# Tuning an antibody Fv against a HicA family toxin

The target was a bacterial HicA family toxin from a type II toxin-antitoxin system: MNGRQFIARVRKWARSRNLEVRFVASEGAGSHGTLYAGGRRTTVKDRKKDIGKGLLAKMLTDLGIDREDF

The starting binder was an antibody Fv: VH: QVQLVQSGAEVKKPGSSVKVSCKASGGTFTDYYIHWVRQAPGQGLEWIGRINPGDGATNYNQKFKGRATITADKSTSTAYMELSSLRSEDTAVYYCARDGVEEFIGMDYWGQGTLVTVSS VL: QIQLTQSPSSLSASVGDRVTITCSASSSVNLLYWYQQKPGKAPKAWIYYISNLASGVPSRFSGSGSGTDYTLTISSLQPEDFATYYCQQSSYFPFTFGGGTKVEIK

Predicted starting complex, target first:
Amino acid sequence: MNGRQFIARVRKWARSRNLEVRFVASEGAGSHGTLYAGGRRTTVKDRKKDIGKGLLAKMLTDLGIDREDF
Amino acid sequence: QVQLVQSGAEVKKPGSSVKVSCKASGGTFTDYYIHWVRQAPGQGLEWIGRINPGDGATNYNQKFKGRATITADKSTSTAYMELSSLRSEDTAVYYCARDGVEEFIGMDYWGQGTLVTVSS
Amino acid sequence: QIQLTQSPSSLSASVGDRVTITCSASSSVNLLYWYQQKPGKAPKAWIYYISNLASGVPSRFSGSGSGTDYTLTISSLQPEDFATYYCQQSSYFPFTFGGGTKVEIK
Repeated sequence: MNGRQFIARVRKWARSRNLEVRFVASEGAGSHGTLYAGGRRTTVKDRKKDIGKGLLAKMLTDLGIDREDF
Repeated sequence: QVQLVQSGAEVKKPGSSVKVSCKASGGTFTDYYIHWVRQAPGQGLEWIGRINPGDGATNYNQKFKGRATITADKSTSTAYMELSSLRSEDTAVYYCARDGVEEFIGMDYWGQGTLVTVSS
Repeated sequence: QIQLTQSPSSLSASVGDRVTITCSASSSVNLLYWYQQKPGKAPKAWIYYISNLASGVPSRFSGSGSGTDYTLTISSLQPEDFATYYCQQSSYFPFTFGGGTKVEIK
């Protein structure tokens, strides 16, 4: 999945959990930024590029998302 | 020029409803959440809820669930908050505020406030 | 819901004083904001995302913190700074405000 699809899936995961999800682009960068989910955050390096398997696992850990719930 | 202009003050009886409007200008209406926040006389700020006018999605403070309805009209760049089954405790100034959907600046522009007085 | 406890609820200070206001969250948050409000006026965005000054806010203001503990500091209080300051979190629904800290002239 690419970064844009990841953000959308995090928003879907969050709907039942009472937490805000917000993507904030880095200054001058439309595709790179920080994804906030409740009190946690992760970096999205590029919303347009596919996320490698190892990076995806790290991003889910950063956000406290169990893989089985994603 | 970013501006949020709210409807005028209202006096209501207990058990009735009120609908406050918030017309936004300056910027793209669908790029911003519209929040509703109230302040009872001499008291602090209380978040009621918000709408994303782009997709119509809402979030409500559970305290107001079933009584508050937040809507938006993209064609007029206007958001509305309706509060039903009014009680004297609902007497407050009601504010709208905008918040960029893909930003973290928070509620950066606020309306002037609408005083709603609920008295028997 | 996340409770934000501000301390003190009010304070009196002299022009030139260093003022520190605290905001303690009942659980960890990261989208933490400060608003300034003067009597009869709408709140104004003051500090966004912990430490960033809103447009037009003087550099004597600063914000810091992480997790559950946040501060707003005024390095040298000026006459125009007498107002009520509210912290606010946007990490969890419902969004919540602190009870406010009223800063008054001594």

Residues are numbered sequentially along each chain, not by an antibody scheme. Binder residues are labelled heavy or light. Every structure and every effect on binding described here came from computation rather than experiment.

The site combined target strand residues R22, F23, V24, Y36, R40 and R41 with loop residues N18, L19, E20, G38 and G39. The heavy chain met mainly E20, R22 and V24, while the light chain covered the loops and Y36.

## The rim and the charged patch

The first variant carried light N30T, in CDR-L1. The asparagine had rested against target Y36 and G39 and hydrogen-bonded to the G39 backbone. The model suggested that the mutation left affinity about where it was. Threonine kept the same packing and bonded to the target G38 backbone instead, apparently an even trade. The starting design remained the current lead.

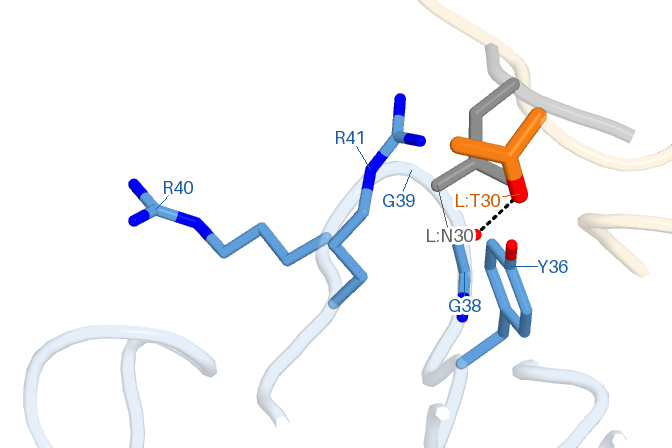
Light N30T is shown with the old side chain in gray, the new one in orange, and target Y36 and G38 to R41 in blue. Dashes in these pictures mark polar contacts in a single prediction; the text counts only contacts that most of the models share.

Heavy Y33E replaced a CDR-H1 tyrosine that only grazed target R22. Judged against the current lead, it conferred greatly diminished predicted binding. No reliable pose emerged. An acid near an arginine looked complementary, but the ring may have supported the surrounding loops in a way glutamate could not.

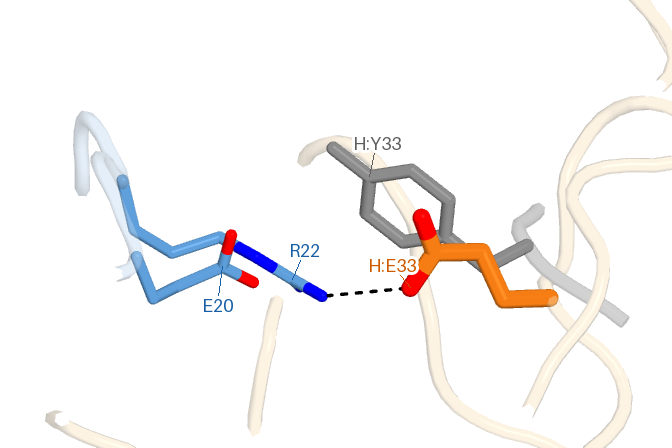
Heavy Y33E is shown with target E20 and R22.

Light S91D changed a CDR-L3 serine that lay against target G38 and shared a backbone hydrogen bond with target E20. In terms of computed binding, it was a step backward. Aspartate kept both contacts and added a bond to the target G39 backbone, but light Y49 lost its packing against target Y36. Placing a negative charge near E20 may have cost more than the new bond returned.

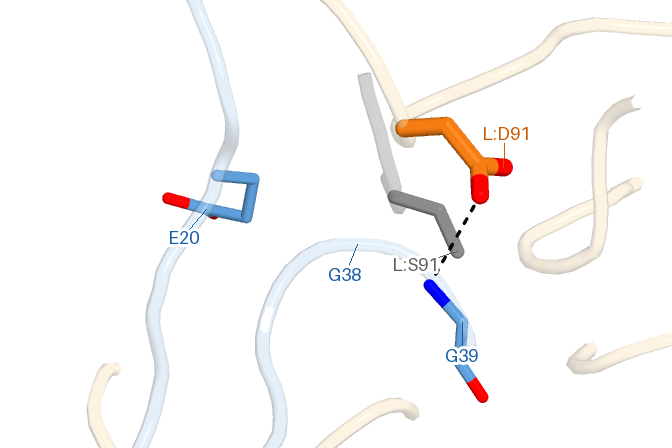
Light S91D is shown with target E20, G38 and G39.

## The strand face and the neighboring loops

Heavy F104I exchanged a CDR-H3 phenylalanine that sat on target V24. The model put affinity higher than before, and this variant became the current lead. Isoleucine leaned on target Y36, and heavy Y33 now settled against target R22. A smaller, branched hydrophobe probably fitted the strand surface more comfortably than the ring had.

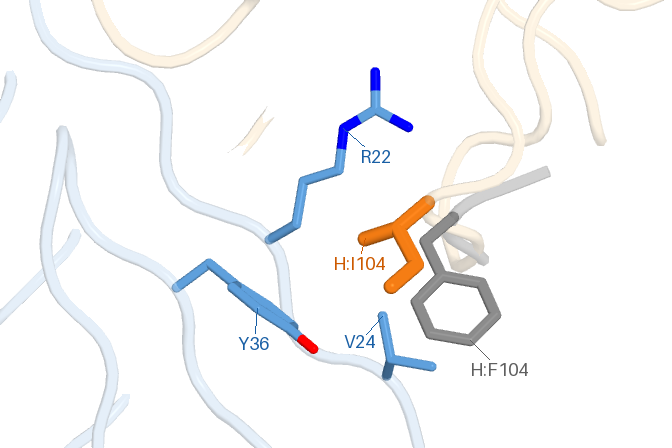
Heavy F104I is shown with target R22, V24 and Y36.

Light S91D was then tried on this new background, where the serine also hydrogen-bonded to the target G38 backbone. Against the current lead, it conferred diminished predicted binding. Aspartate bonded to target G39 instead, while light N30, L31 and Y92 gave up contacts with target R40, Y36 and G38, respectively, although light L31 picked up G38. The repeated result suggested that a small, neutral side chain suited this spot.

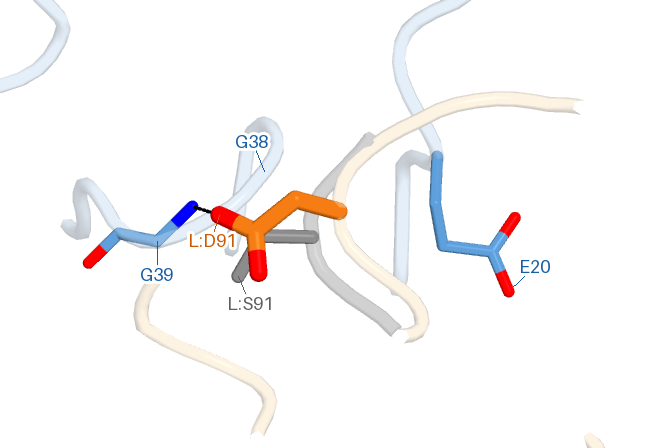
Light S91D is shown beside target E20, G38 and G39.

Light Y92K replaced a tyrosine that spread across target L19, G38 and G39 and hydrogen-bonded to the G39 backbone. For modelled binding, this was a large step backward, and the complex could not be placed with confidence. Glycines leave backbone exposed for a flat ring to cover, and a flexible, charged lysine was probably a poor substitute.

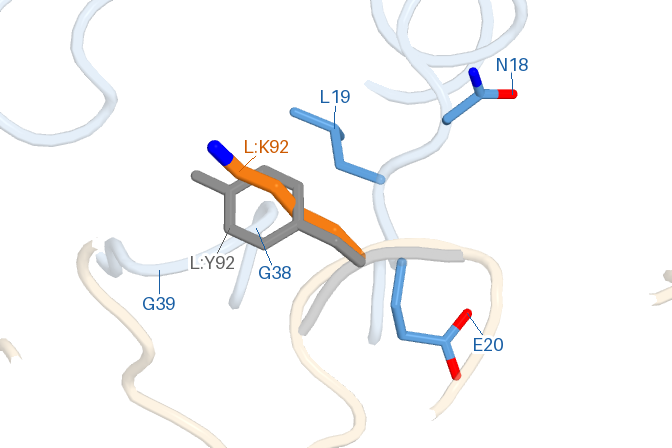
Light Y92K is laid onto the earlier pose, with target N18 to E20, G38 and G39.

Next door, light F93K altered a residue that touched target N18, L19 and E20 and made a backbone hydrogen bond with N18. The model left affinity essentially unchanged, so the mutation was not kept. Lysine preserved the backbone bond and formed a salt bridge with E20, but lost L19, and some neighboring contacts shifted. The new charge pair seemed only to offset what was given up.

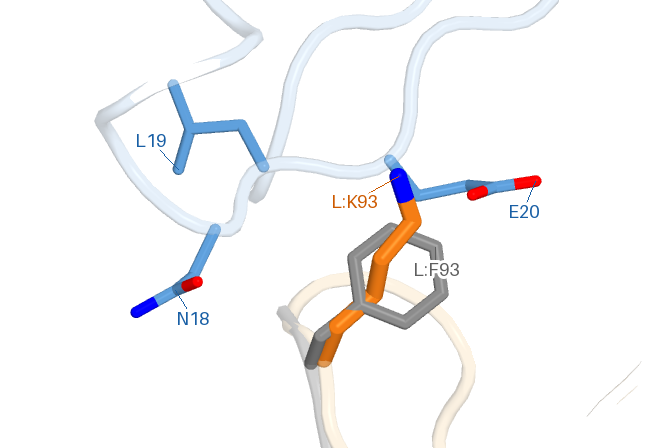
Light F93K is shown with target N18, L19 and E20.

## Where CDR-L3 and CDR-H3 meet the target

Light F95I changed a phenylalanine that pressed against target E20. Compared with the current lead, it conferred much weaker predicted binding. Isoleucine made no lasting contact with the target, and light N30 lost its bond to the target R40 backbone. The ring's reach may have been needed, and because this position usually lies near the junction of the heavy and light chains, it may also have shaped the binding surface.

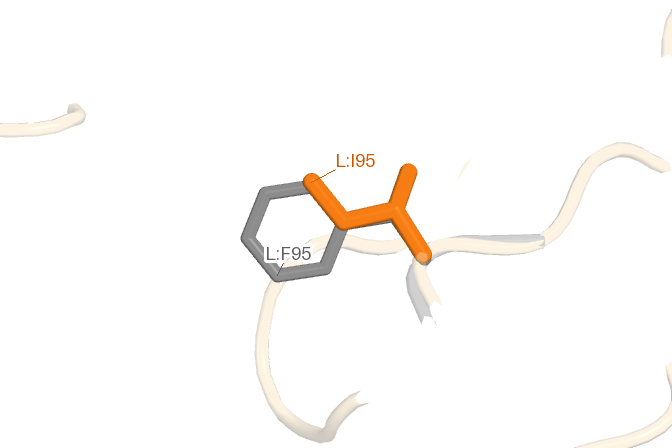
Light F95I is shown with the earlier binder laid onto the new pose.

Heavy D99F replaced the aspartate that formed a salt bridge with target R22. In computed binding, it fell far behind the current lead. Phenylalanine lay against R22 and heavy V101 gained a backbone hydrogen bond to it, but heavy Y33 lost its packing there. These new contacts apparently could not replace an opposite charge beside the arginine.

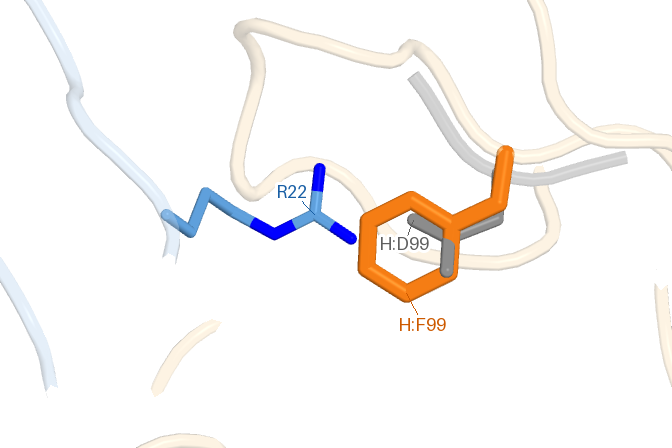
Heavy D99F is shown with target R22.

Light Y92Q returned to the tyrosine covering target L19, G38 and G39. The model suggested far lower affinity and gave no dependable pose. Since neutral glutamine fared badly, as lysine had, the missing aromatic ring was a likelier explanation than charge.

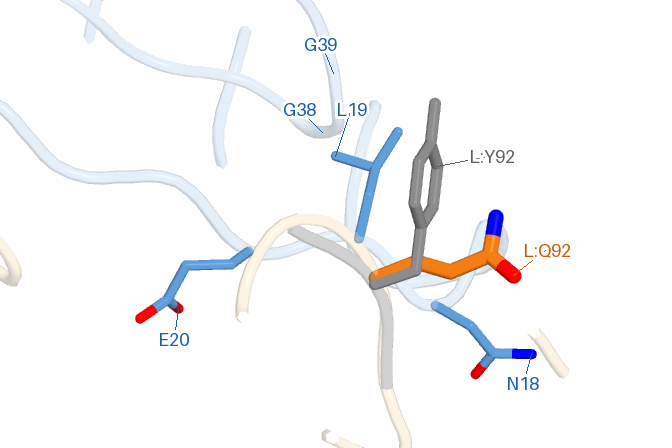
Light Y92Q is laid onto the earlier pose, with target N18 to E20, G38 and G39.

Heavy V101D changed a CDR-H3 valine that merely brushed target R22. Judged against the current lead, it sharply reduced predicted binding. The pose shifted, and aspartate found no stable partner. Heavy Y33 came away from R22, and light N30 lost its bonds to the backbone of target G39 and R40. Another acid in a loop already carrying heavy D99, E102 and E103 may have disturbed its shape.

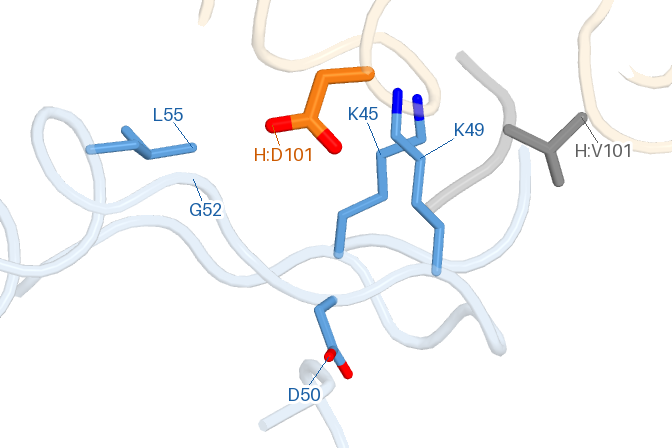
Heavy V101D is shown with the earlier binder laid onto the new pose, near target K45, K49, D50, G52 and L55.

Heavy I104V trimmed one carbon from the isoleucine resting on target Y36. In terms of modelled binding, it was a step backward. Valine contacted target R22 and V24 instead. The light chain contacts rearranged, with some gains but also the loss of the hydrogen bond from light Y49 to target R41. Among the three residues seen here, isoleucine seemed to balance reach and bulk best.

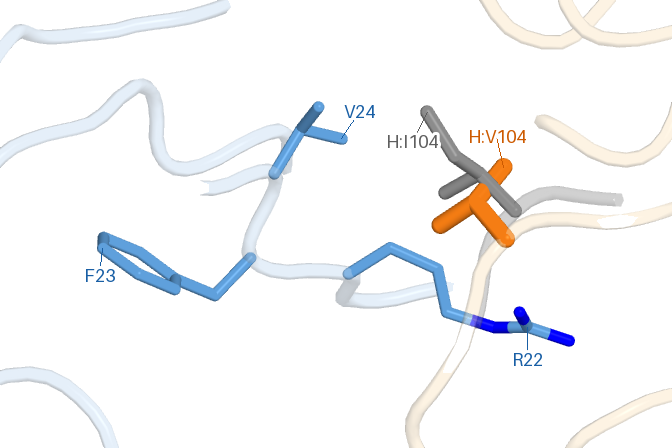
Heavy I104V is shown with the earlier binder laid onto the new pose, near target R22, F23 and V24.

## From target E20 out to the rim

Light S90H replaced a serine in only marginal contact with target E20. The model placed affinity lower than before. Histidine did no more than skim target E20 and R22, while light Y92 lost its packing on target G38 and its bond to G39. The larger side chain probably nudged CDR-L3 out of position.

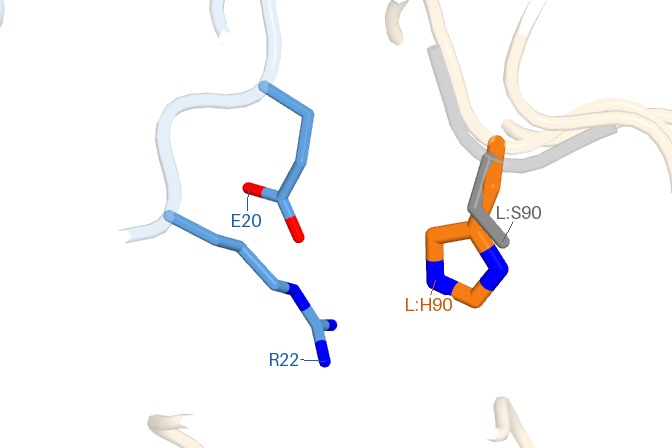
Light S90H is shown with target E20 and R22.

Heavy R50Q changed a CDR-H2 arginine that formed a salt bridge with target E20 but also sat near the like charge of target R22. Relative to the current lead, it conferred greatly diminished predicted binding, and no trustworthy pose was found. The salt bridge was presumably worth much more than any relief from repulsion.

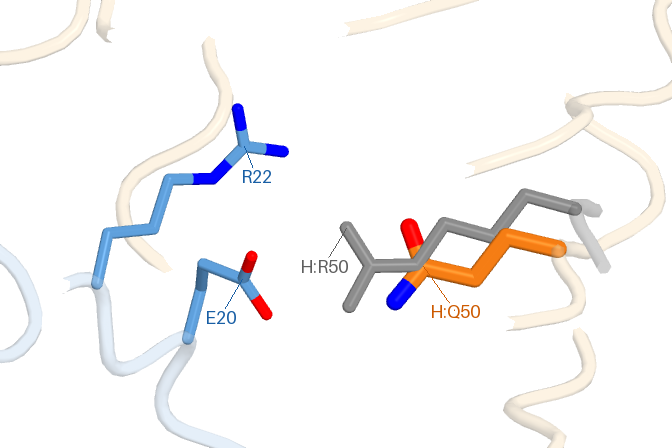
Heavy R50Q is shown with target E20 and R22.

Light F95L revisited the phenylalanine lying against target E20. In computed binding, it was a large loss, and the model could not settle on a pose. Neither leucine nor isoleucine stood in for the ring, which suggested that its size and flat shape mattered beyond hydrophobicity alone.

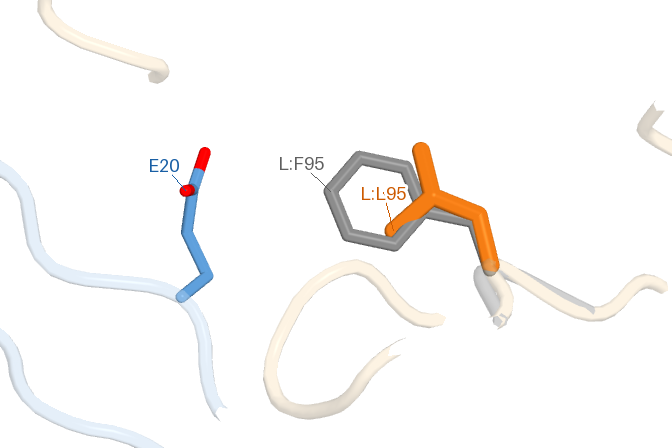
Light F95L is laid onto the earlier pose, with target E20.

Light N30L replaced an asparagine that, in the current lead, touched target G39 and hydrogen-bonded to the backbone of G39 and R40. The model suggested higher affinity than before, and this variant became the current lead. Leucine gave up those bonds but nestled against target Y36, G39, R40 and R41. Broader nonpolar contact, perhaps including the arginines' carbon stems, likely outweighed bonds that water could also supply. That reading fitted the earlier threonine, which added no packing and changed little.

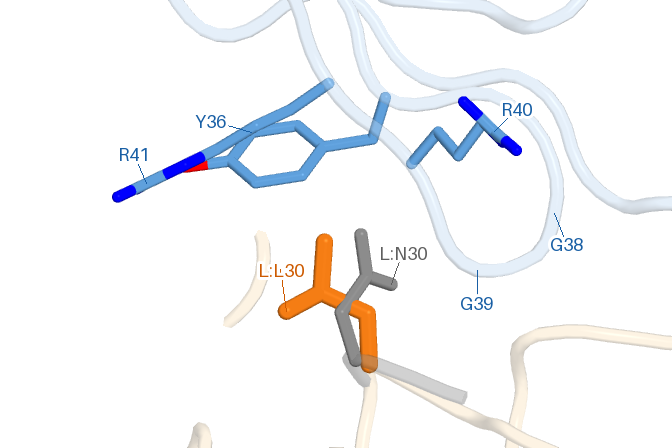
Light N30L is shown with target Y36 and G38 to R41.

## The whole interface

The best design carried heavy F104I and light N30L and was predicted to bind far better than the start, with a confidently modelled interface: VH: QVQLVQSGAEVKKPGSSVKVSCKASGGTFTDYYIHWVRQAPGQGLEWIGRINPGDGATNYNQKFKGRATITADKSTSTAYMELSSLRSEDTAVYYCARDGVEEIIGMDYWGQGTLVTVSS VL: QIQLTQSPSSLSASVGDRVTITCSASSSVLLLYWYQQKPGKAPKAWIYYISNLASGVPSRFSGSGSGTDYTLTISSLQPEDFATYYCQQSSYFPFTFGGGTKVEIK

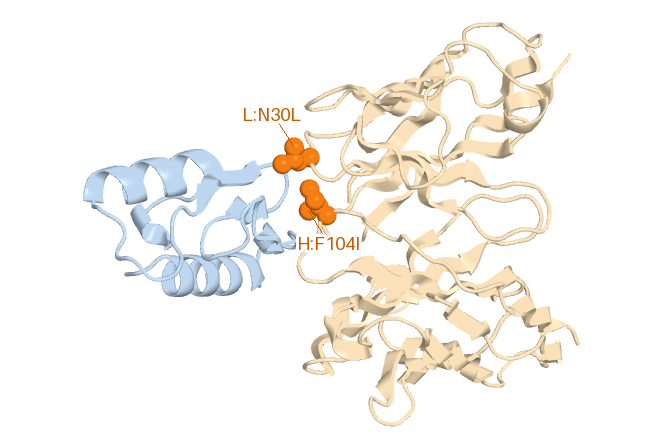
The whole complex is shown with the target in pale blue, the binder in pale orange, and heavy I104 and light L30 as orange spheres.

The predictions favored a binder that answered the target's central charges directly, with arginine at heavy 50 for target E20 and aspartate at heavy 99 for target R22. Around these, they favored aromatic rings at heavy 33, light 92 and light 95, and small, neutral serines at light 90 and 91. Backbone hydrogen bonds from both CDR3 loops ran through the final interface, and light 93 accepted either phenylalanine or lysine.

The predicted gains came from medium-sized aliphatic side chains near target Y36: isoleucine at heavy 104 and leucine at light 30. The predictions argued against removing either central salt bridge, replacing the three favored rings, adding acids at heavy 33, heavy 101 or light 91, crowding light 90, or shortening heavy 104 to valine.